Biochemist: The target is a DUF3224 domain-containing protein. What is the site like?

Structural biologist: It is mostly β-strand, with adjoining loops, and mixes hydrophobic and polar side chains. Every structure and outcome here is a model's prediction, untested by experiment.

Biochemist: The target sequence is: MEMTKVTGKFDVKLTPENAYATGVGGVNLGRMALDKTFYGELEARSQGEMLSAMTAVKGSAGYVAIEQVVGKLCGRQGSFVLQHFGIMTDGQNRLHLEVVPHSGAGELTGLYGTMAISIENGQHFYEFSFCFEPASEVEG

The starting design, an 84-residue minibinder, is: LTLTLLDVEVVDLDKQIVVSVEFTLTDDDSGESATQTAFFTKNKNDDGPPEFMNPFIDHGTDVDADEILELLEENDIDLDELFQ

Folding the sequences together gives this model.
């Protein structure tokens, strides 16, 4: 299965929310609402939630998030869900964003993919690598 | 890059205070700009300094905390007073 790759910019807004618990042992537990606007071949908006853990060691942190993306991907109208997994160690990021299996809807039914994120001069960029599963597999 | 302050918001949560700092980064050569937000947080019963909270992976800013603090100072904003 060959992957299609598209790139573009996105804007992101974070809104702080009450965490479900107070961290102990020097850990700060965070929760934020996230809202994104994607530009380019992915022309969409998303809403989601982020849970984070910031440690007392600078450059060591982690987060997870779930967001639903609604809009157009290469002209296909629909929606899908991205799951985030992020680890920072010594200031170095390991980040994985993946489409939740079978979360694609509308013209995006059967969507599978991963997204890479970067920041340059304050601007966020995405690289989305994706494909579509055959209809018989989606039926499952 | 030139930083311009847009807004400072104090978010009063159950057990912590979060200060949200919204600003623009303008590329001096191209004139292109982007808007970013940085955060400082402190637990309400904590006497220590506020912490810079920036999981910059895909949600934050690539600007250092010291630059944000300088931006606040240039705009006559005392960060510590916002956590009072």

The first step changes F to Q at position 39 and D to E at position 62. The binder's F39, on strand 3, rests on target L14, P16 and M32, while its loop residue D62 contacts target I119 and hydrogen-bonds to the G122 backbone. What is the expected effect?

Structural biologist: It is expected to diminish binding, so the start remains the running best. Q39 reaches only target M32, and E62 keeps I119 but loses the hydrogen bond. A polar amide probably covers that hydrophobic patch poorly, though either substitution could be responsible.

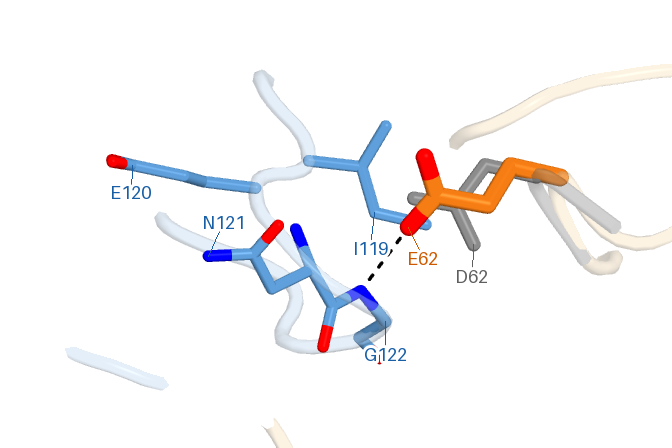
D to E at position 62 near target I119 and G122, with the old side chain gray, the new one orange and target residues blue. Only one of the repeated predictions is pictured each time, with dashes for its possible hydrogen bonds; the text follows the consensus of the predictions, so the two can differ.

Biochemist: Next come L to Q at position 13 and V to D at position 18. Loop residue L13 lies along target P16, E17 and N18, and V18, on strand 2, meets P16. How is the favourability of binding affected?

Structural biologist: It is predicted to go down. Q13 hydrogen-bonds to the target's P16 backbone but leaves E17, and D18 puts a charge against P16. That proline ring probably prefers nonpolar neighbours.

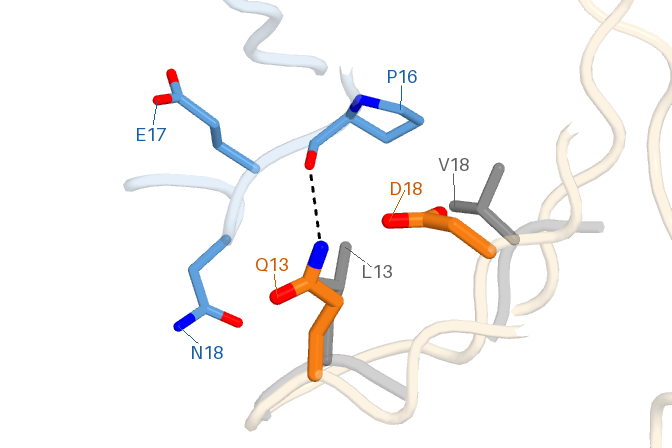
L to Q at position 13 and V to D at position 18, with target P16, E17 and N18.

Biochemist: Take Q to S at position 36 and G to V at position 60. Q36, on strand 3, hydrogen-bonds to the target's G122 backbone, and loop residue G60 grazes target I119 and H124. Might this variant bind more poorly?

Structural biologist: No, predicted binding is similar, and the running best stays. S36 has no lasting contact, while V60 meets target I119, which binder D62 leaves. Gains and losses may cancel.

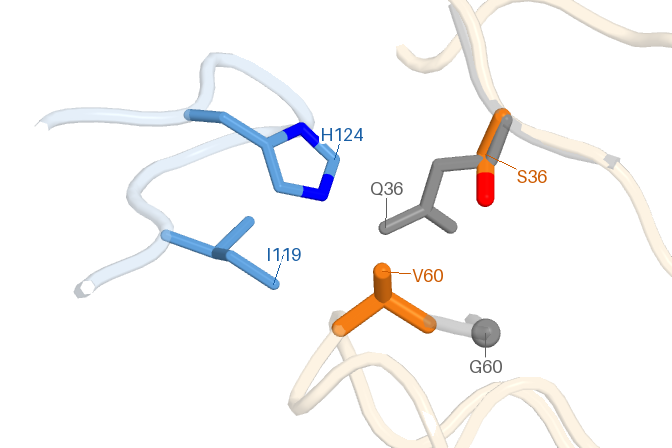
G to V at position 60 and Q to S at position 36 near target I119 and H124, with the old binder overlaid on the new pose.

Biochemist: What should V to G at position 18 and L to A at position 25 do? Both are on strand 2, with V18 against target P16 and L25 just brushing target N121 and G122.

Structural biologist: They are expected to weaken binding. G18 loses target P16, A25 only skims G122, and binder L13 slips off target N18. Trimming these side chains may also destabilise the binder's sheet.

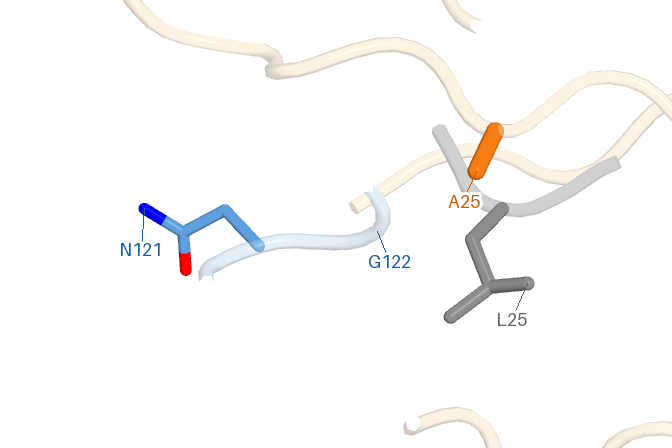
L to A at position 25, with target N121 and G122.

Biochemist: Now Q to Y at position 36 and F to I at position 56. Q36 bonds to target G122, and loop residue F56 leans on target M88 and N93. What happens to favourability?

Structural biologist: It is essentially unaffected in the model, so neither is kept. Y36 adds hydrogen bonding to target H124, and I56 lies against target M54, A61, G62, Y63 and M88. A broader footprint need not improve a prediction.

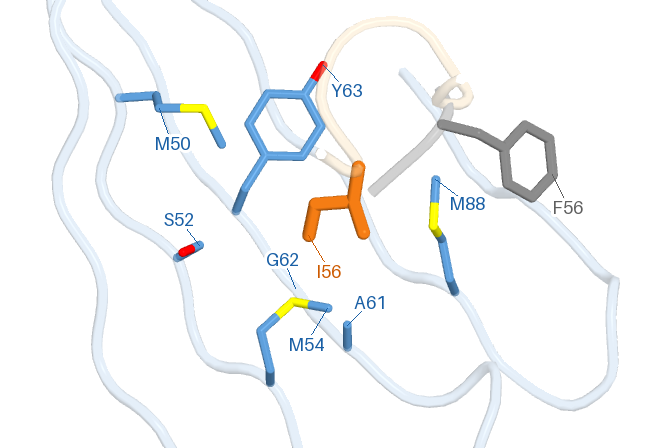
F to I at position 56, with target M54, A61, G62, Y63 and M88.

Biochemist: Consider G to D at position 48 and D to E at position 58, both in loops. G48 has no stable contact, while D58 hydrogen-bonds to target Y63 and touches I117. Might binding suffer?

Structural biologist: No, it should be similar, and the start stands. D48 stays clear of the target, and E58 retains I117 without the Y63 bond, suggesting that bond is dispensable.

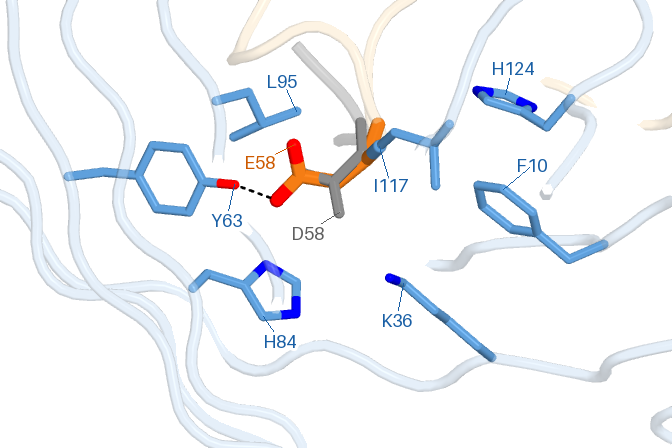
D to E at position 58, with target K36, Y63, I117 and H124.

Biochemist: What is expected from L to F at position 1 and H to R at position 59? Terminal L1 touches target N121, and loop residue H59 sits among target L14, L34, M50 and Y63.

Structural biologist: No real effect on binding is expected, and neither is adopted. Both new residues lack persistent contacts, although binder D27 gains a hydrogen bond to target N121. The contacts do not explain why so much loss is tolerated.

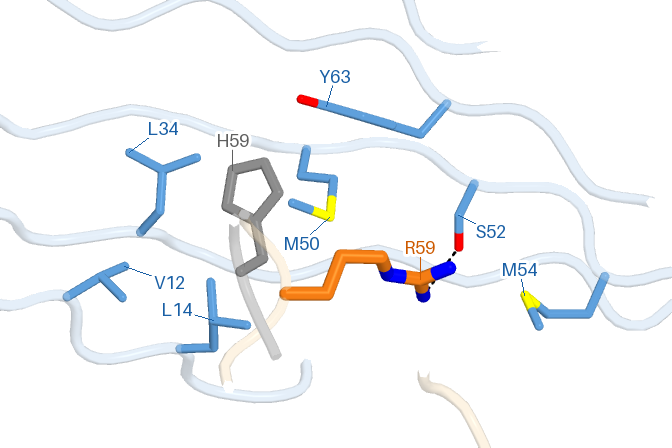
H to R at position 59, with target L14, L34, M50 and Y63.

Biochemist: The next step is Q to L at position 16 and F to L at position 56. Q16, on strand 2, grazes target N28 and L29, and F56 contacts target M88 and N93. How does favourability respond?

Structural biologist: It falls in the prediction. L16 makes no lasting contact, and L56 exchanges its partners for target Y63 alone. Reduced burial may contribute, but isoleucine was tolerated at 56, so losing the ring is not a sufficient explanation.

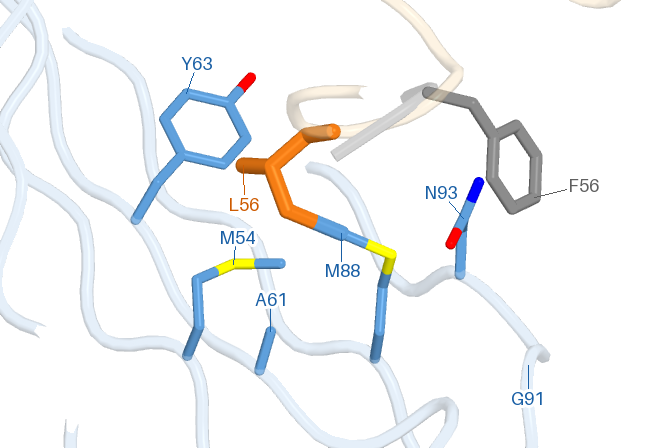
F to L at position 56, with target Y63, M88 and N93.

Biochemist: Then K to N at position 15 and A to V at position 34. Loop residue K15 hardly reaches target T22, and A34, on strand 3, touches target G122. Might this one bind more poorly?

Structural biologist: No, it should bind better, and it becomes the running best. N15 hydrogen-bonds to target T22, and V34 covers Q123 as well as G122. Elsewhere, binder H59 gains a hydrogen bond to target K36. A short amide and a strand-favouring valine plausibly fit these target loops better, though the credit cannot be divided.

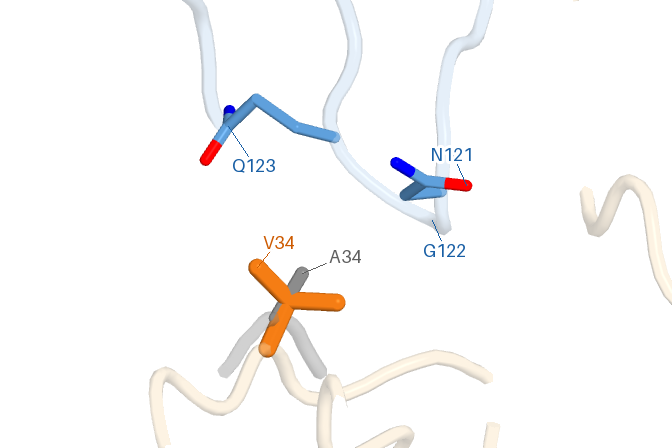
A to V at position 34, with target N121, G122 and Q123.

Biochemist: On that background come T to M at position 41 and I to M at position 57. T41, on strand 3, skims target N28, and loop residue I57 skims target M88. What is the expected effect?

Structural biologist: The pair is expected to enhance binding and is carried forward as the running best. M41 lies on target N28 and M54, and M57 spreads over target Y63, G86, I87, M88 and N93. Binder F56 now meets target L14 and M32. Long, flexible methionines probably reach surface that the shorter, branched residues miss.

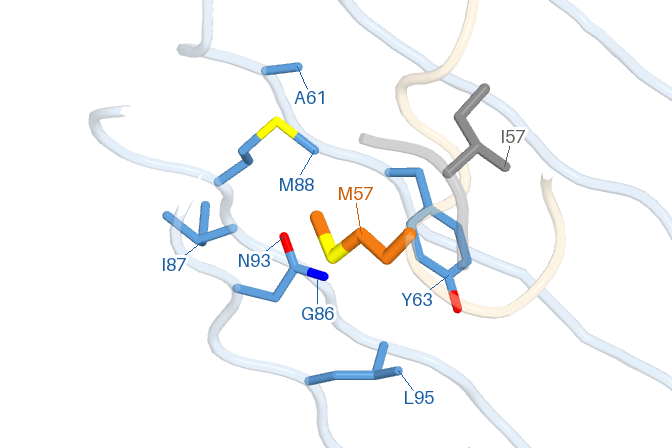
I to M at position 57, with target Y63, G86, I87, M88 and N93.

Biochemist: Now F to Y at position 39 and E to S at position 51. F39 covers target L14, P16 and M32, and loop residue E51 hydrogen-bonds to target N28. How is favourability affected?

Structural biologist: Predicted favourability drops sharply. Y39 keeps those partners and hydrogen-bonds to the target's L14 backbone, while S51 trades N28 for target M54. The pose shifts, and binder M41 loses its contacts. Accommodating the hydroxyl or losing the N28 bond could be the cause.

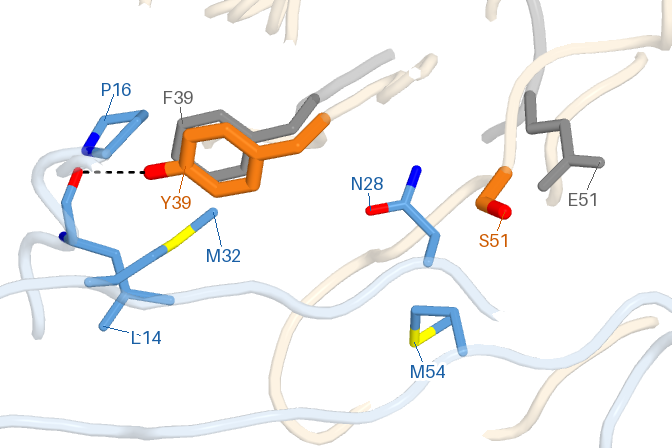
F to Y at position 39 and E to S at position 51, with target L14, P16, N28, M32 and M54.

Biochemist: Take E to Q at position 51 and H to D at position 59. E51 bonds to target N28, while H59 now hydrogen-bonds to target K36 and Y63 and contacts M50 and I117. Might binding be poorer?

Structural biologist: Yes, poorer binding is expected. The binder repositions, with Q51 bonding to the target's T55 backbone and D59 only grazing target Q92 and N93. Aspartate may fit histidine's partly hydrophobic niche badly, although the earlier arginine variant left that niche without penalty.

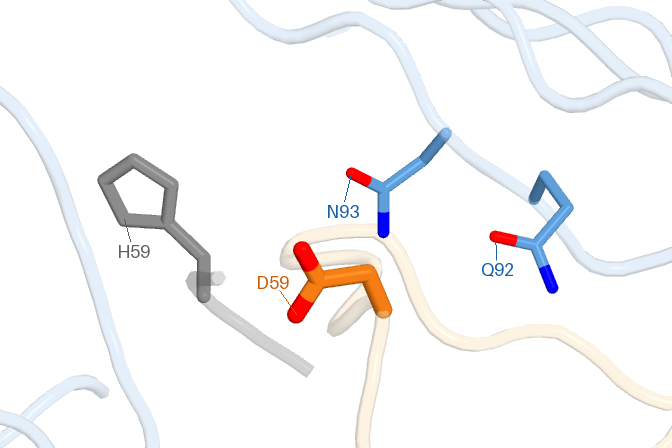
H to D at position 59 near target Q92 and N93, with the old binder overlaid on the new pose.

Biochemist: What about F to L at position 39 with H to S at position 59? F39 spans target L14, P16 and M32, and H59 bridges target K36 and Y63.

Structural biologist: That is expected to diminish binding greatly. L39 retains only target M32, and S59 merely brushes target N93. Shrinking both side chains probably leaves neighbouring patches uncovered together.

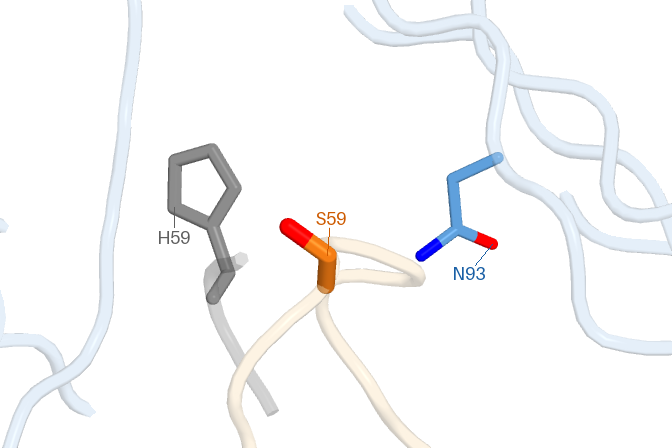
H to S at position 59 near target N93, with the old binder overlaid on the new pose.

Biochemist: Next are L to Y at position 13 and D to Q at position 62. L13 lines target P16, E17 and N18, while D62 touches target I119 and bonds to the N121 and G122 backbone. Where does favourability go?

Structural biologist: Far down, in the prediction. Y13 keeps its partners and adds backbone hydrogen bonds to target P16 and E17, while Q62 loses the N121 bond. Binder V11 and Q36 lose packing on target P16 and G122, respectively. The larger residues may disturb their neighbours' fit.

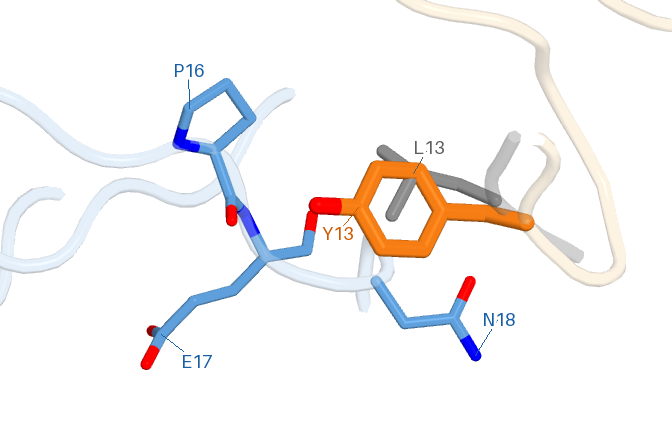
L to Y at position 13, with target P16, E17 and N18.

Biochemist: Consider L to Y at position 1 and N to M at position 54. L1 touches target N121, and the binder's loop residue N54 grazes target M54 and M88. Might this variant bind less well?

Structural biologist: Yes, much poorer binding is expected. Neither new residue holds a contact, the pose moves, and binder M41 and N43 lose target N28. The phenylalanine variant lost the N121 contact harmlessly, so perhaps N54 shapes the binder's loop, but the contacts cannot settle that.

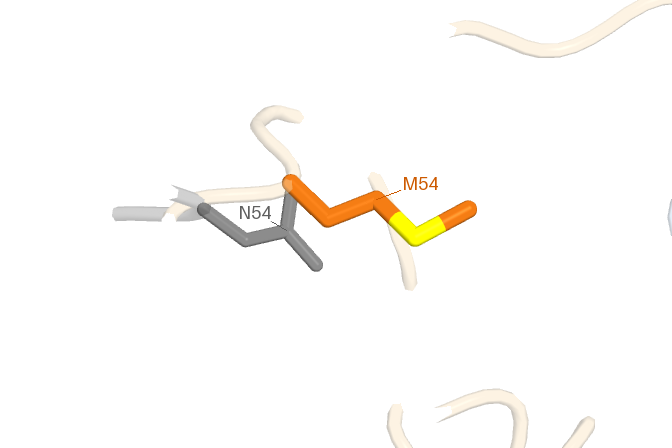
N to M at position 54, with no target residue near enough to draw.

Biochemist: What is expected of L to D at position 13 and G to D at position 60? L13 rests on target P16, E17 and N18, and G60 skirts target I119 and H124.

Structural biologist: A large loss of binding is expected. D13 leaves target P16 and E17 and bonds to the A19 backbone, while D60 finds no stable partner. The pose changes, and binder D14 loses its hydrogen bonds to target N18. Charge replacing hydrophobic packing is a plausible cause.

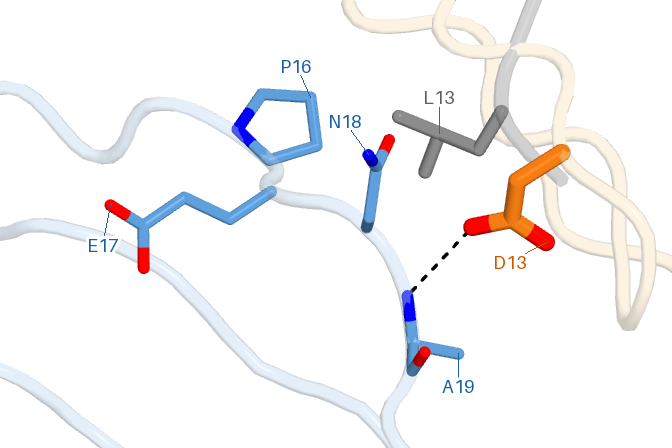
L to D at position 13, with target P16, E17, N18 and A19.

Biochemist: Now Q to R at position 36 and F to W at position 39. Q36 bonds to the target's G122 backbone, and F39 sits on target L14, P16 and M32. How does favourability change?

Structural biologist: It is computed to fall steeply. R36 touches target G122 without the hydrogen bond, W39 loses target P16, and the binder shifts. The serine variant also lacked that bond at no net cost, so tryptophan's bulk is the likelier problem, though it is not isolated.

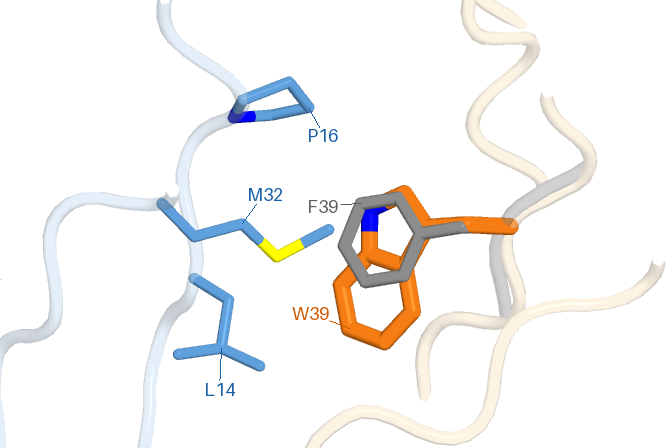
F to W at position 39, with target L14, P16 and M32.

Biochemist: Take V to L at position 11 and F to V at position 56. V11, on strand 1, touches target P16, and F56 now lies on target L14, M32 and M50. Might binding be poorer?

Structural biologist: Yes, it is predicted to be poorer. L11 still meets target P16, but V56 has no persistent contact. Valine is probably too short to cover that hydrophobic surface.

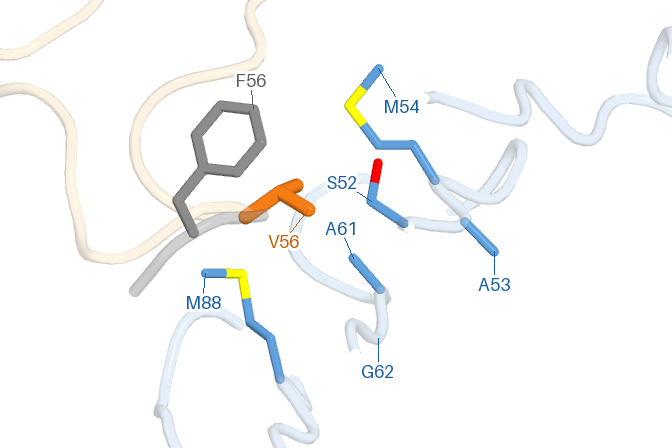
F to V at position 56 near target S52, M54, A61 and M88, with the old binder overlaid on the new pose.

Biochemist: Which design is best overall?

Structural biologist: The one combining K to N at position 15, A to V at position 34, T to M at position 41 and I to M at position 57. It is predicted to bind far better than the start, with a confidently modelled interface.

Its sequence is: LTLTLLDVEVVDLDNQIVVSVEFTLTDDDSGESVTQTAFFMKNKNDDGPPEFMNPFMDHGTDVDADEILELLEENDIDLDELFQ

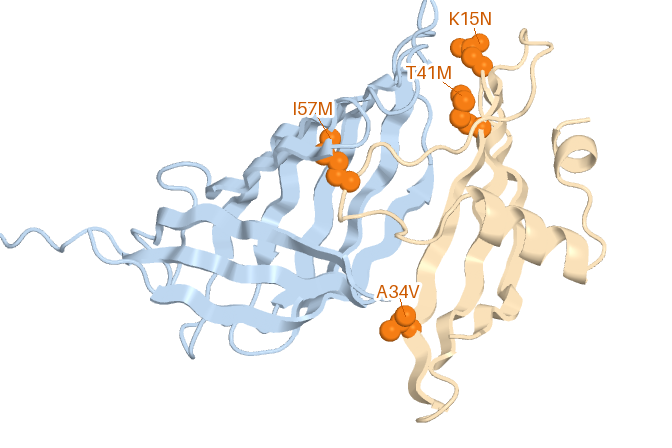
The final complex, with the target pale blue, the binder pale orange and side chains that differ from the start as orange spheres.

Biochemist: So what does this target want from a binder?

Structural biologist: The predictions favour hydrophobic coverage of its strands, bearing in mind that all substitutions came in pairs. Binder F39 and F56 cover target L14 and M32, while binder V11, L13 and V18 surround target P16. Long, flexible side chains suit binder positions 41 and 57, reaching target M54 and the Y63 and M88 region, and valine suits position 34 against target G122 and Q123.

Around that core, they favour well-placed polar groups: binder D14 to target N18, N15 to T22, N43 and E51 to N28, H59 to K36 and Y63, and D62 to the N121 and G122 backbone.

They argue against replacing binder F39 or L13, since every variant doing so fares worse, whether the newcomer is polar or bulkier. They also caution against glycine or aspartate at binder position 18, valine at 56, aspartate or serine at 59 and methionine at 54. Extra hydrogen bonds do not rescue the variants that lose packing elsewhere.